# Fitting an antibody Fv to a helix-turn-helix protein

The site on this target, a DNA-binding helix-turn-helix protein from the Terrabacteria group, mixes hydrophobic side chains with charged ones across helices and loops. A binder has to cover the greasy parts without stranding their polar neighbours away from water.

Target sequence: MDDLDRYIAEQMKDPAFREEHERTRLEFALTELLITARMEQDLTQKELAEKSGVRQSNISRIEKGQAVPSLVTLDKIAKALGKEVQVSFV

Starting Fv: VH: EVQLVESGGGVVQPGGSLRLSCVASGFTYSGYRINWVRQAPGKGLEWVAFVIRVFNLKYYAESVRGRFTISRDDSKNTVFLQMDSLRPEDTAIYYCAKEVGFYGRGGFVTFIEHWGQGTLVTVSS VL: QSALTQPASVSGSPGQSITISCTGTTSDIEDADLGSWYQQHPGKAPKAIIFDVSFRPSGISNRFSGSKFGNTASLTISGLQAEDEADYYCAAINEFQITLFGGGTKVTVL

Predicted starting complex, target first:
């Protein structure tokens, strides 16, 4: 938002803030990916929890950006969605 | 300075089609989603569809699923809403709306930051 | 049928404070992020005035404040002015990232 955007723009002048902001972009992208994959299958968070063995409360927190999933948790969710996790450096 | 300009509204008969366009400008960073929200005369706001830019994921309200198709042309910074099999209850002003997300203290927060002026669709004999 | 319930209308005199309530009425709201408010003047597009329960976008008067308790969000307009006469919609984001709007509240300044 304008006030928040202005605040973020001023903070981006700080290299430490810029690095943290870039890190949260990855978390935001991950959240978007997970929500998107679940929505493509028309699954509720409860249904995904049942399929993946991950607690619904944990799925909710991950999708809201309130928790970062472990690699094990991410793999369980991906498999429940019929996906595989691939990692690369670019 | 973000602007969203809708066009393509008009009068059509039931069963007809229209294609709405939303031209976006002034984005200094990417938005989270582009939404179509409609408002029937004298009524409230109703979400219709969105597209998530990064994944090209499209999602639709149940009332329009199978009849409406959202698409985009990133080279023209434009989002489209193809409306087929139109019904009288689709009569409304259609708004293009930019939804943004950001990392807050309690997690990710989203809301509709910018709205276009709207374009009127009238479906009647 | 709306998942969010608002009063149809609220009125007040200039200088008074008014509060508009918005209550979640379905299970969809239990998991939804209730906390956005949009103002719409006649013939105009909606405009965001509150997000994340209580934050104001740039350019929005501090006469507008938001709060939430349980499944009920509240928008308070203090120092009511003629320009505040408009329709006000609360909104929530559900688990499918869909924006759910309340039915709207018409504010009349007497």
């Amino acid at each position: 938002m304008d006030d928040l955007d202005r605040y973020i723009a001023e903070q981006m002048k700080d290299p430490a803030f810029r690095e943290e902001h870039e890190r949260t972009r990855l978390e935001f992208a991950l959240t978007e990916l997970l929500i998107t994959a679940r929505m493509e299958q028309d699954l509720t968070q409860k249904e995904l929890a049942e399929k993946s063995g991950v607690r619904q409360s944990n799925i909710s927190r991950i999708e809201k950006g309130q928790a970062v999933p472990s690699l094990v948790t991410l793999d369980k969710i991906a498999k429940a969605l019929g996906k595989e996790v691939q990692v690369s450096f670019v | 300075e973000v602007q969203l300009v809708e066009s393509g509204g008009g009068v059509v008969q039931p069963g007809g089609s229209l294609r709405l366009s939303c031209v976006a400008s002034g984005f200094t960073y990417s938005g989270y989603r582009i939404n179509w929200v409609r408002q029937a005369p004298g009524k409230g706001l109703e979400w219709v569809a969105f597209v998530i830019r990064v994944f090209n994921l499209k999602y639709y309200a149940e009332s329009v699923r199978g009849r409406f198709t959202i698409s985009r042309d990133d080279s023209k910074n434009t989002v489209f809403l193809q409306m087929d099999s139109l019904r009288p209850e689709d009569t409304a002003i259609y708004y293009c709306a930019k939804e943004v997300g950001f990392y807050g203290r309690g997690g990710f927060v989203t809301f509709i930051e910018h709205w276009g002026q709207g374009t009127l669709v009238t479906v009647s004999s | 049928q709306s998942a969010l319930t608002q009063p149809a209308s609220v009125s007040g005199s200039p200088g008074q404070s008014i509060t508009i309530s918005c209550t979640g009425t379905t299970s969809d709201i239990e998991d939804a992020d209730l906390g956005s408010w949009y103002q719409q003047h006649p013939g105009k597009a909606p405009k965001a005035i509150i997000f994340d329960v209580s934050f104001r976008p740039s350019g929005i008067s501090n006469r507008f404040s938001g709060s939430k308790f349980g499944n009920t969000a509240s928008l308070t307009i203090s120092g009511l002015q003629a320009e505040d006469e408009a329709d006000y919609y609360c909104a929530a984001i559900n688990e499918f990232q869909i924006t759910l709007f309340g039915g709207g509240t018409k504010v009349t300044v007497l």

All structures and outcomes here come from computational prediction, not measurement. H: and L: mark the binder's heavy and light chains, and unprefixed residues belong to the target. Numbering is sequential along each chain. The starting Fv is the current lead until a variant improves on it.

## H:Y59R, L:S58N and L:F96T

H:Tyr59 rests on Met39 and hydrogen-bonds to Asp42, L:Ser58 touches Asp3, and L:Phe96 covers Met39, Leu43 and Thr44. Predicted binding is weaker, and the variant is dropped. It has no reliable pose, though removing two rings around Met39 is a possible cause.

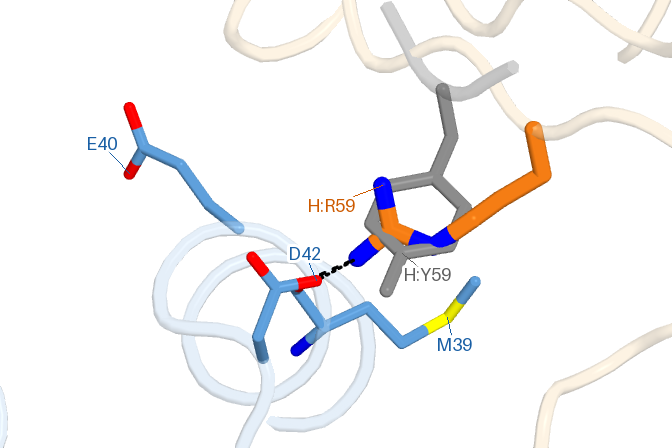
H:Y59R near Met39, Glu40 and Asp42, with the old side chain gray, the new one orange and target residues blue. Throughout, dashed lines are the polar contacts of just the one model drawn; a bond that most other predictions lack is treated as absent in the text.

## L:F55K

L:Phe55, in CDR-L2, has no stable target contact. Predicted affinity is about unchanged, so phenylalanine stays. The lysine only grazes Tyr7, suggesting a peripheral position.

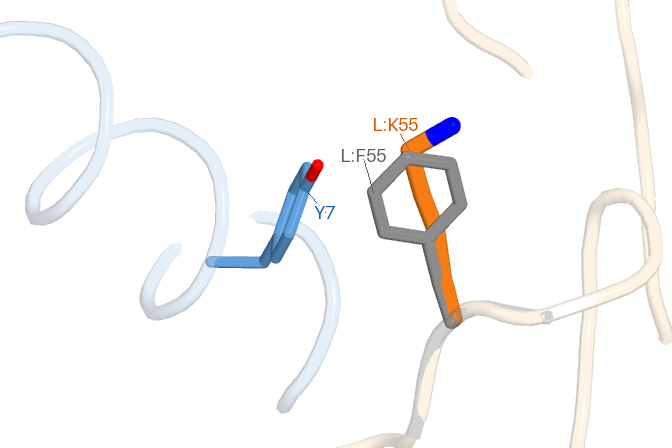
L:F55K near Tyr7, with the old binder overlaid on the new pose.

## H:E113L and L:F96D

H:Glu113 sits near the like-charged Asp2, while L:Phe96 lies on Met39, Leu43 and Thr44. Predicted affinity decreases, and neither replacement is kept. The binder cannot be placed confidently. A charge beside Met39 and Leu43 may cost more than easing the repulsion gains.

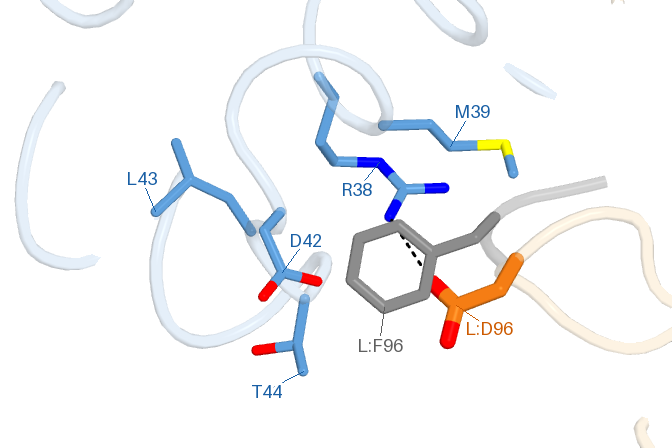
L:F96D among Arg38, Met39, Leu43 and Thr44.

## H:F50Y and L:E95L

H:Phe50 contacts Met39. L:Glu95 forms a salt bridge and a backbone hydrogen bond with Arg38, touches Thr44 and Gln45, and bonds to the Gln45 backbone. This variant is predicted to bind far more weakly and is discarded. No dependable pose emerges; a buried hydroxyl, leucine in a polar niche, or both could be responsible.

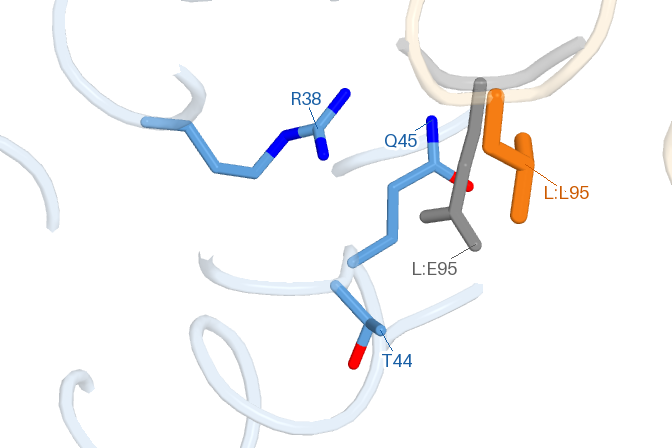
L:E95L near Arg38, Thr44 and Gln45, with the variant overlaid on the earlier pose.

## H:G106T and L:R56I

The H:Gly106 backbone hydrogen-bonds to Gln66, while L:Arg56 has no consistent partner. Predicted binding is similar, and the current lead stands. H:Thr106 only brushes Gln66, and H:Tyr103 leaves Thr24. New hydrogen bonds from CDR-L2 to Asp3, Arg6 and Tyr7 may offset those losses.

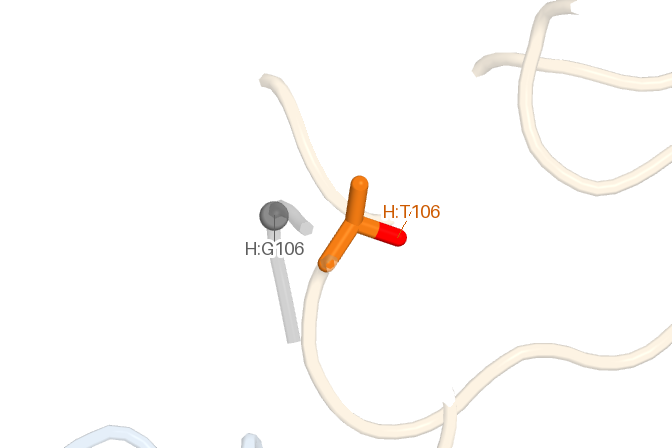
H:G106T, with no target residue close enough to draw.

## H:L57S, H:Y59L and L:S58M

H:Leu57 lies across Thr36, Met39 and Glu40, H:Tyr59 meets Met39 and Asp42, and L:Ser58 touches Asp3. Predicted affinity decreases, so all three stay as they were. The pose is uncertain, but serine offers less hydrophobic surface and leucine lacks tyrosine's hydroxyl, which could loosen CDR-H2.

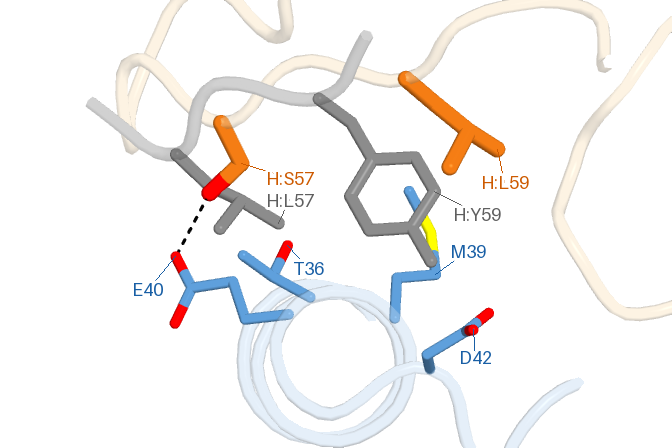
H:L57S and H:Y59L beside Thr36, Met39, Glu40 and Asp42.

## H:G101R and H:Y103F

In CDR-H3, H:Gly101 scarcely reaches Phe28, and H:Tyr103 rests on Thr24. Predicted binding is stronger, making this variant the current lead. H:Arg101 lies against Phe28, forms a salt bridge with Glu32 and hydrogen-bonds to the Glu63 backbone, while H:Phe103 keeps Thr24. Arginine's long stem and charged tip suit an aromatic ring beside an acid, so it is the likelier contributor, although it is not tested alone.

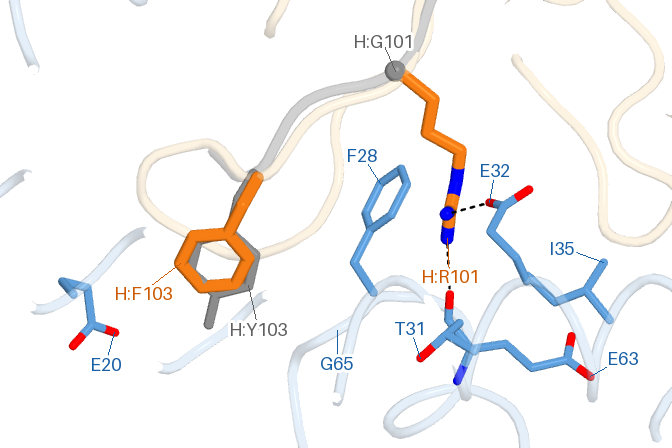
H:G101R and H:Y103F with Phe28, Thr31, Glu32 and Glu63.

## H:F103I and L:F96Q

H:Phe103 touches Thr24, and L:Phe96 now covers Leu43 and Thr44. Predicted affinity holds level, and the variant is set aside. Isoleucine meets His21, Arg25 and Phe28, while glutamine hydrogen-bonds to Arg38 and the Leu43 backbone. L:Glu95 loses its salt bridge, so gains and losses may cancel.

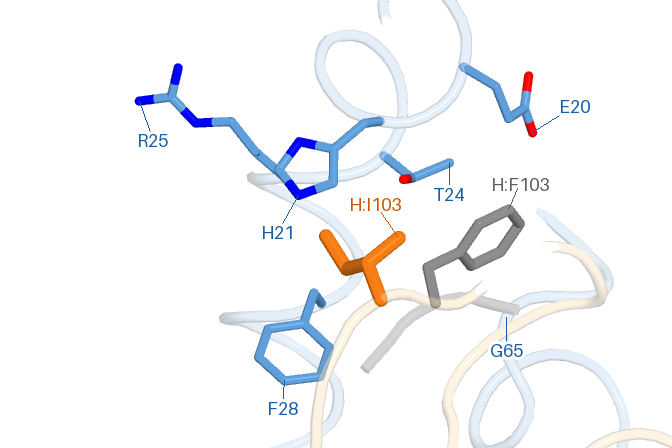
H:F103I among His21, Thr24, Arg25 and Phe28.

## H:Y29I, H:E99M and L:F96N

H:Tyr29 and H:Glu99 make no lasting target contact; L:Phe96 lies on Leu43 and Thr44. Predicted affinity increases, and all three replacements enter the current lead. L:Asn96 hydrogen-bonds to Arg38 and touches Met39, while the other two still lack partners. The pose shifts: H:Arg101 bonds to Thr31, H:Phe55 reaches Glu40 and H:Phe108 reaches Glu27. Asp2 loses both its repulsion with H:Glu113 and a salt bridge with H:Lys98. Better seating on the helix may explain the gain, which cannot be assigned to one replacement.

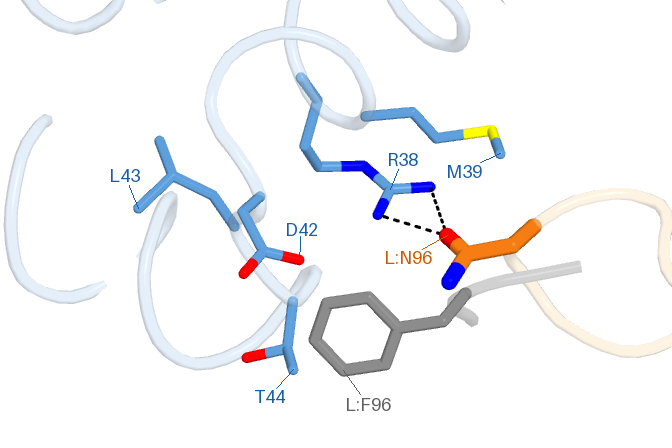
L:F96N among Arg38, Met39, Leu43 and Thr44.

## H:Y32E, H:R105K and H:F108M

H:Tyr32 has no regular contact. H:Arg105 pairs with Asp2 and Asp5 and touches Leu4, while H:Phe108 spans Glu27, Phe28, Thr31, Lys64 and Gly65. The variant is predicted to bind more weakly and is dropped. In a shifted pose, lysine loses the salt bridges, methionine retains only Phe28 and Lys64, and H:Arg101 loses its bonds to Thr31 and Glu63. Any of these losses could matter.

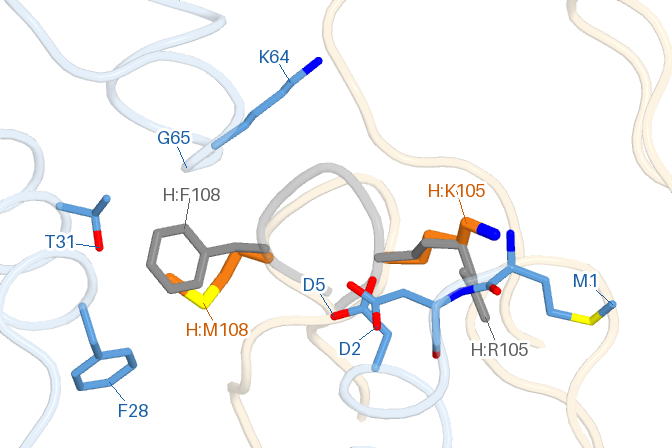
H:F108M and H:R105K with Asp2, Asp5, Phe28 and Lys64.

## H:F103Y

H:Phe103 now sits against Gly65. Restoring tyrosine leaves predicted binding much the same, so phenylalanine remains. Tyrosine adds contact with Arg25 and a hydrogen bond to the Gly65 backbone, which perhaps only repays the cost of taking its hydroxyl out of water.

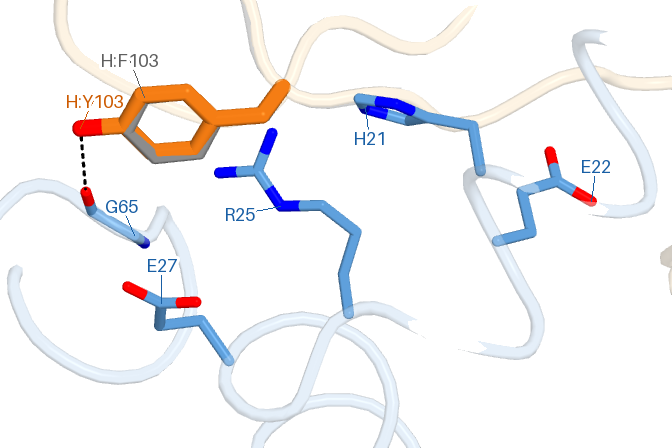
H:F103Y near Arg25, Glu27 and Gly65.

## H:R101K, L:F51G and L:S58G

H:Arg101 engages Phe28, Thr31, Glu32 and Glu63; L:Ser58 and the framework residue L:Phe51 have no persistent target contact. Predicted binding is weaker, and the current lead stands. The pose moves, with lysine keeping Phe28 and the Glu32 salt bridge but missing Thr31 and Glu63. Its amine probably cannot match arginine's branched hydrogen bonding, though the glycines might also destabilize the light chain.

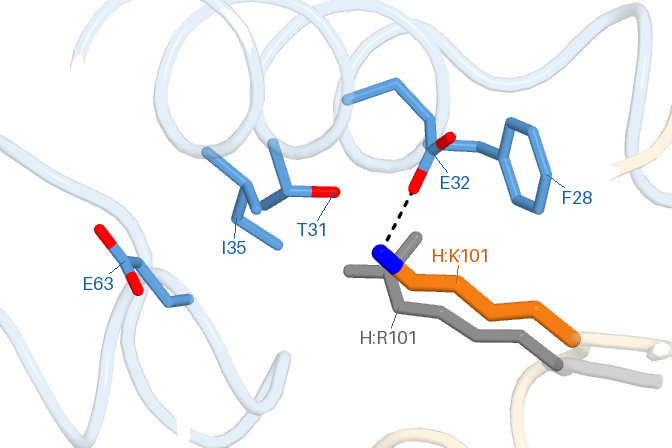
H:R101K among Phe28, Thr31, Glu32 and Glu63.

## H:V100D and L:E95T

H:Val100 lacks a stable target partner, whereas L:Glu95 holds Arg38 and Gln45. Predicted affinity barely changes, and neither replacement is adopted. The pose shifts, and threonine loses the salt bridge while keeping the backbone bond to Arg38 and contact with Gln45. The charge therefore appears dispensable here.

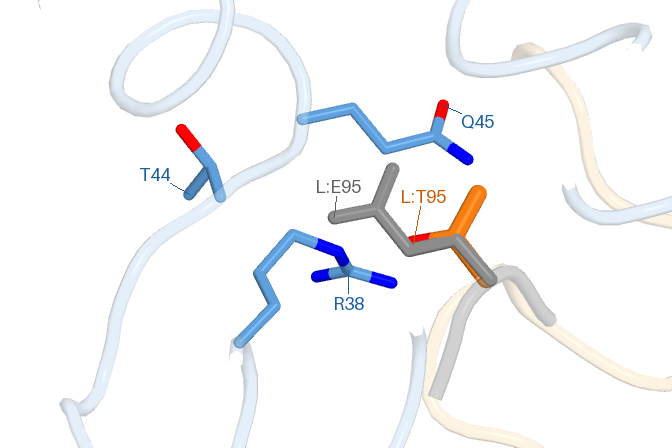
L:E95T beside Arg38, Thr44 and Gln45.

## L:Q97L

L:Gln97, in CDR-L3, only skims Ile35. The variant is predicted to bind more tightly and becomes the current lead. Leucine settles against Ile35, and this lone replacement earns the credit, probably because hydrocarbon suits that exposed hydrophobic side chain better than an amide does.

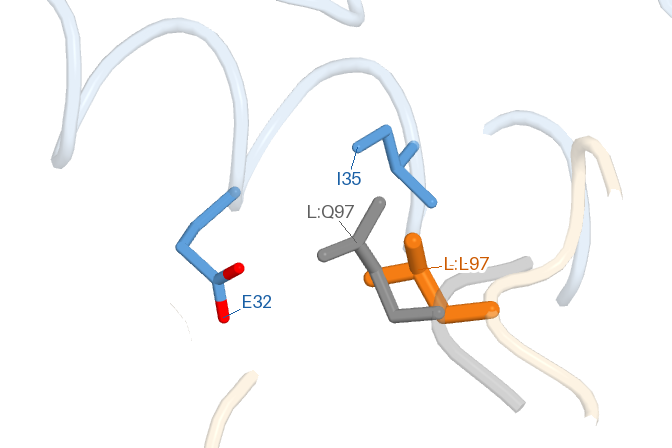
L:Q97L near Glu32 and Ile35.

## H:F55I, H:F102I and H:E113A

H:Phe55 covers Leu33, Thr36, Ala37 and Glu40; H:Phe102 and H:Glu113 no longer make consistent contacts. Predicted affinity decreases, and the variant is discarded. H:Ile55 reaches only Thr36 and Glu40, while H:Val54, H:Leu57 and H:Phe103 also lose packing. Reduced coverage of the helix is a plausible cause, though the other replacements may contribute.

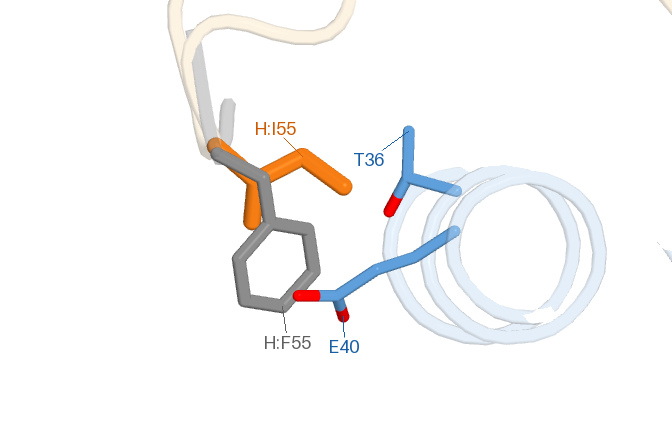
H:F55I near Thr36 and Glu40, with the old binder overlaid on the new pose.

## The final design

The best design carries H:Y29I, H:E99M, H:G101R, H:Y103F, L:F96N and L:Q97L. Its predicted binding is far stronger than that of the starting Fv, and its interface is modelled with confidence.

Final Fv: VH: EVQLVESGGGVVQPGGSLRLSCVASGFTISGYRINWVRQAPGKGLEWVAFVIRVFNLKYYAESVRGRFTISRDDSKNTVFLQMDSLRPEDTAIYYCAKMVRFFGRGGFVTFIEHWGQGTLVTVSS VL: QSALTQPASVSGSPGQSITISCTGTTSDIEDADLGSWYQQHPGKAPKAIIFDVSFRPSGISNRFSGSKFGNTASLTISGLQAEDEADYYCAAINENLITLFGGGTKVTVL

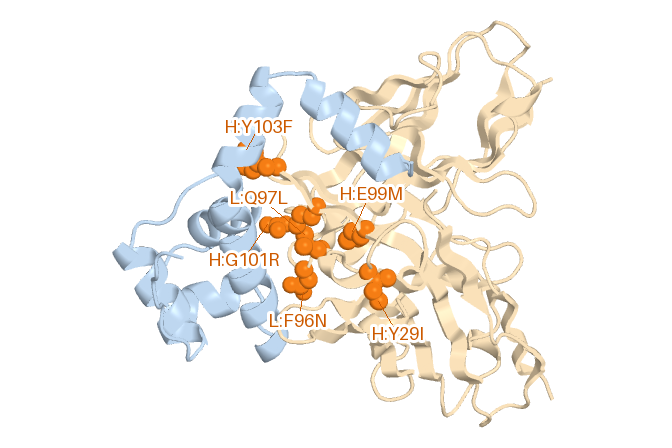
The final complex, with the target pale blue, the binder pale orange and side chains that differ from the start as orange spheres.

## What this target wants

The predictions favor hydrophobic cover along the helix from Phe28 to Glu40: H:Phe108 on Phe28, L:Leu97 on Ile35, H:Phe55 and H:Leu57 around Thr36, and H:Phe50 and H:Tyr59 on Met39. They also favor polar groups with matching partners, notably arginine at H:101 for Thr31, Glu32 and Glu63, and a neutral amide at L:96 for Arg38. H:103 tolerates several bulky side chains, and L:95 accepts glutamate or threonine.

Replacements to avoid, judged only from combined changes, include smaller side chains in CDR-H2, methionine at H:108, lysine for the CDR-H3 arginines, aspartate at L:96, and especially H:F50Y with L:E95L. An extra hydrogen bond alone does not ensure higher predicted affinity.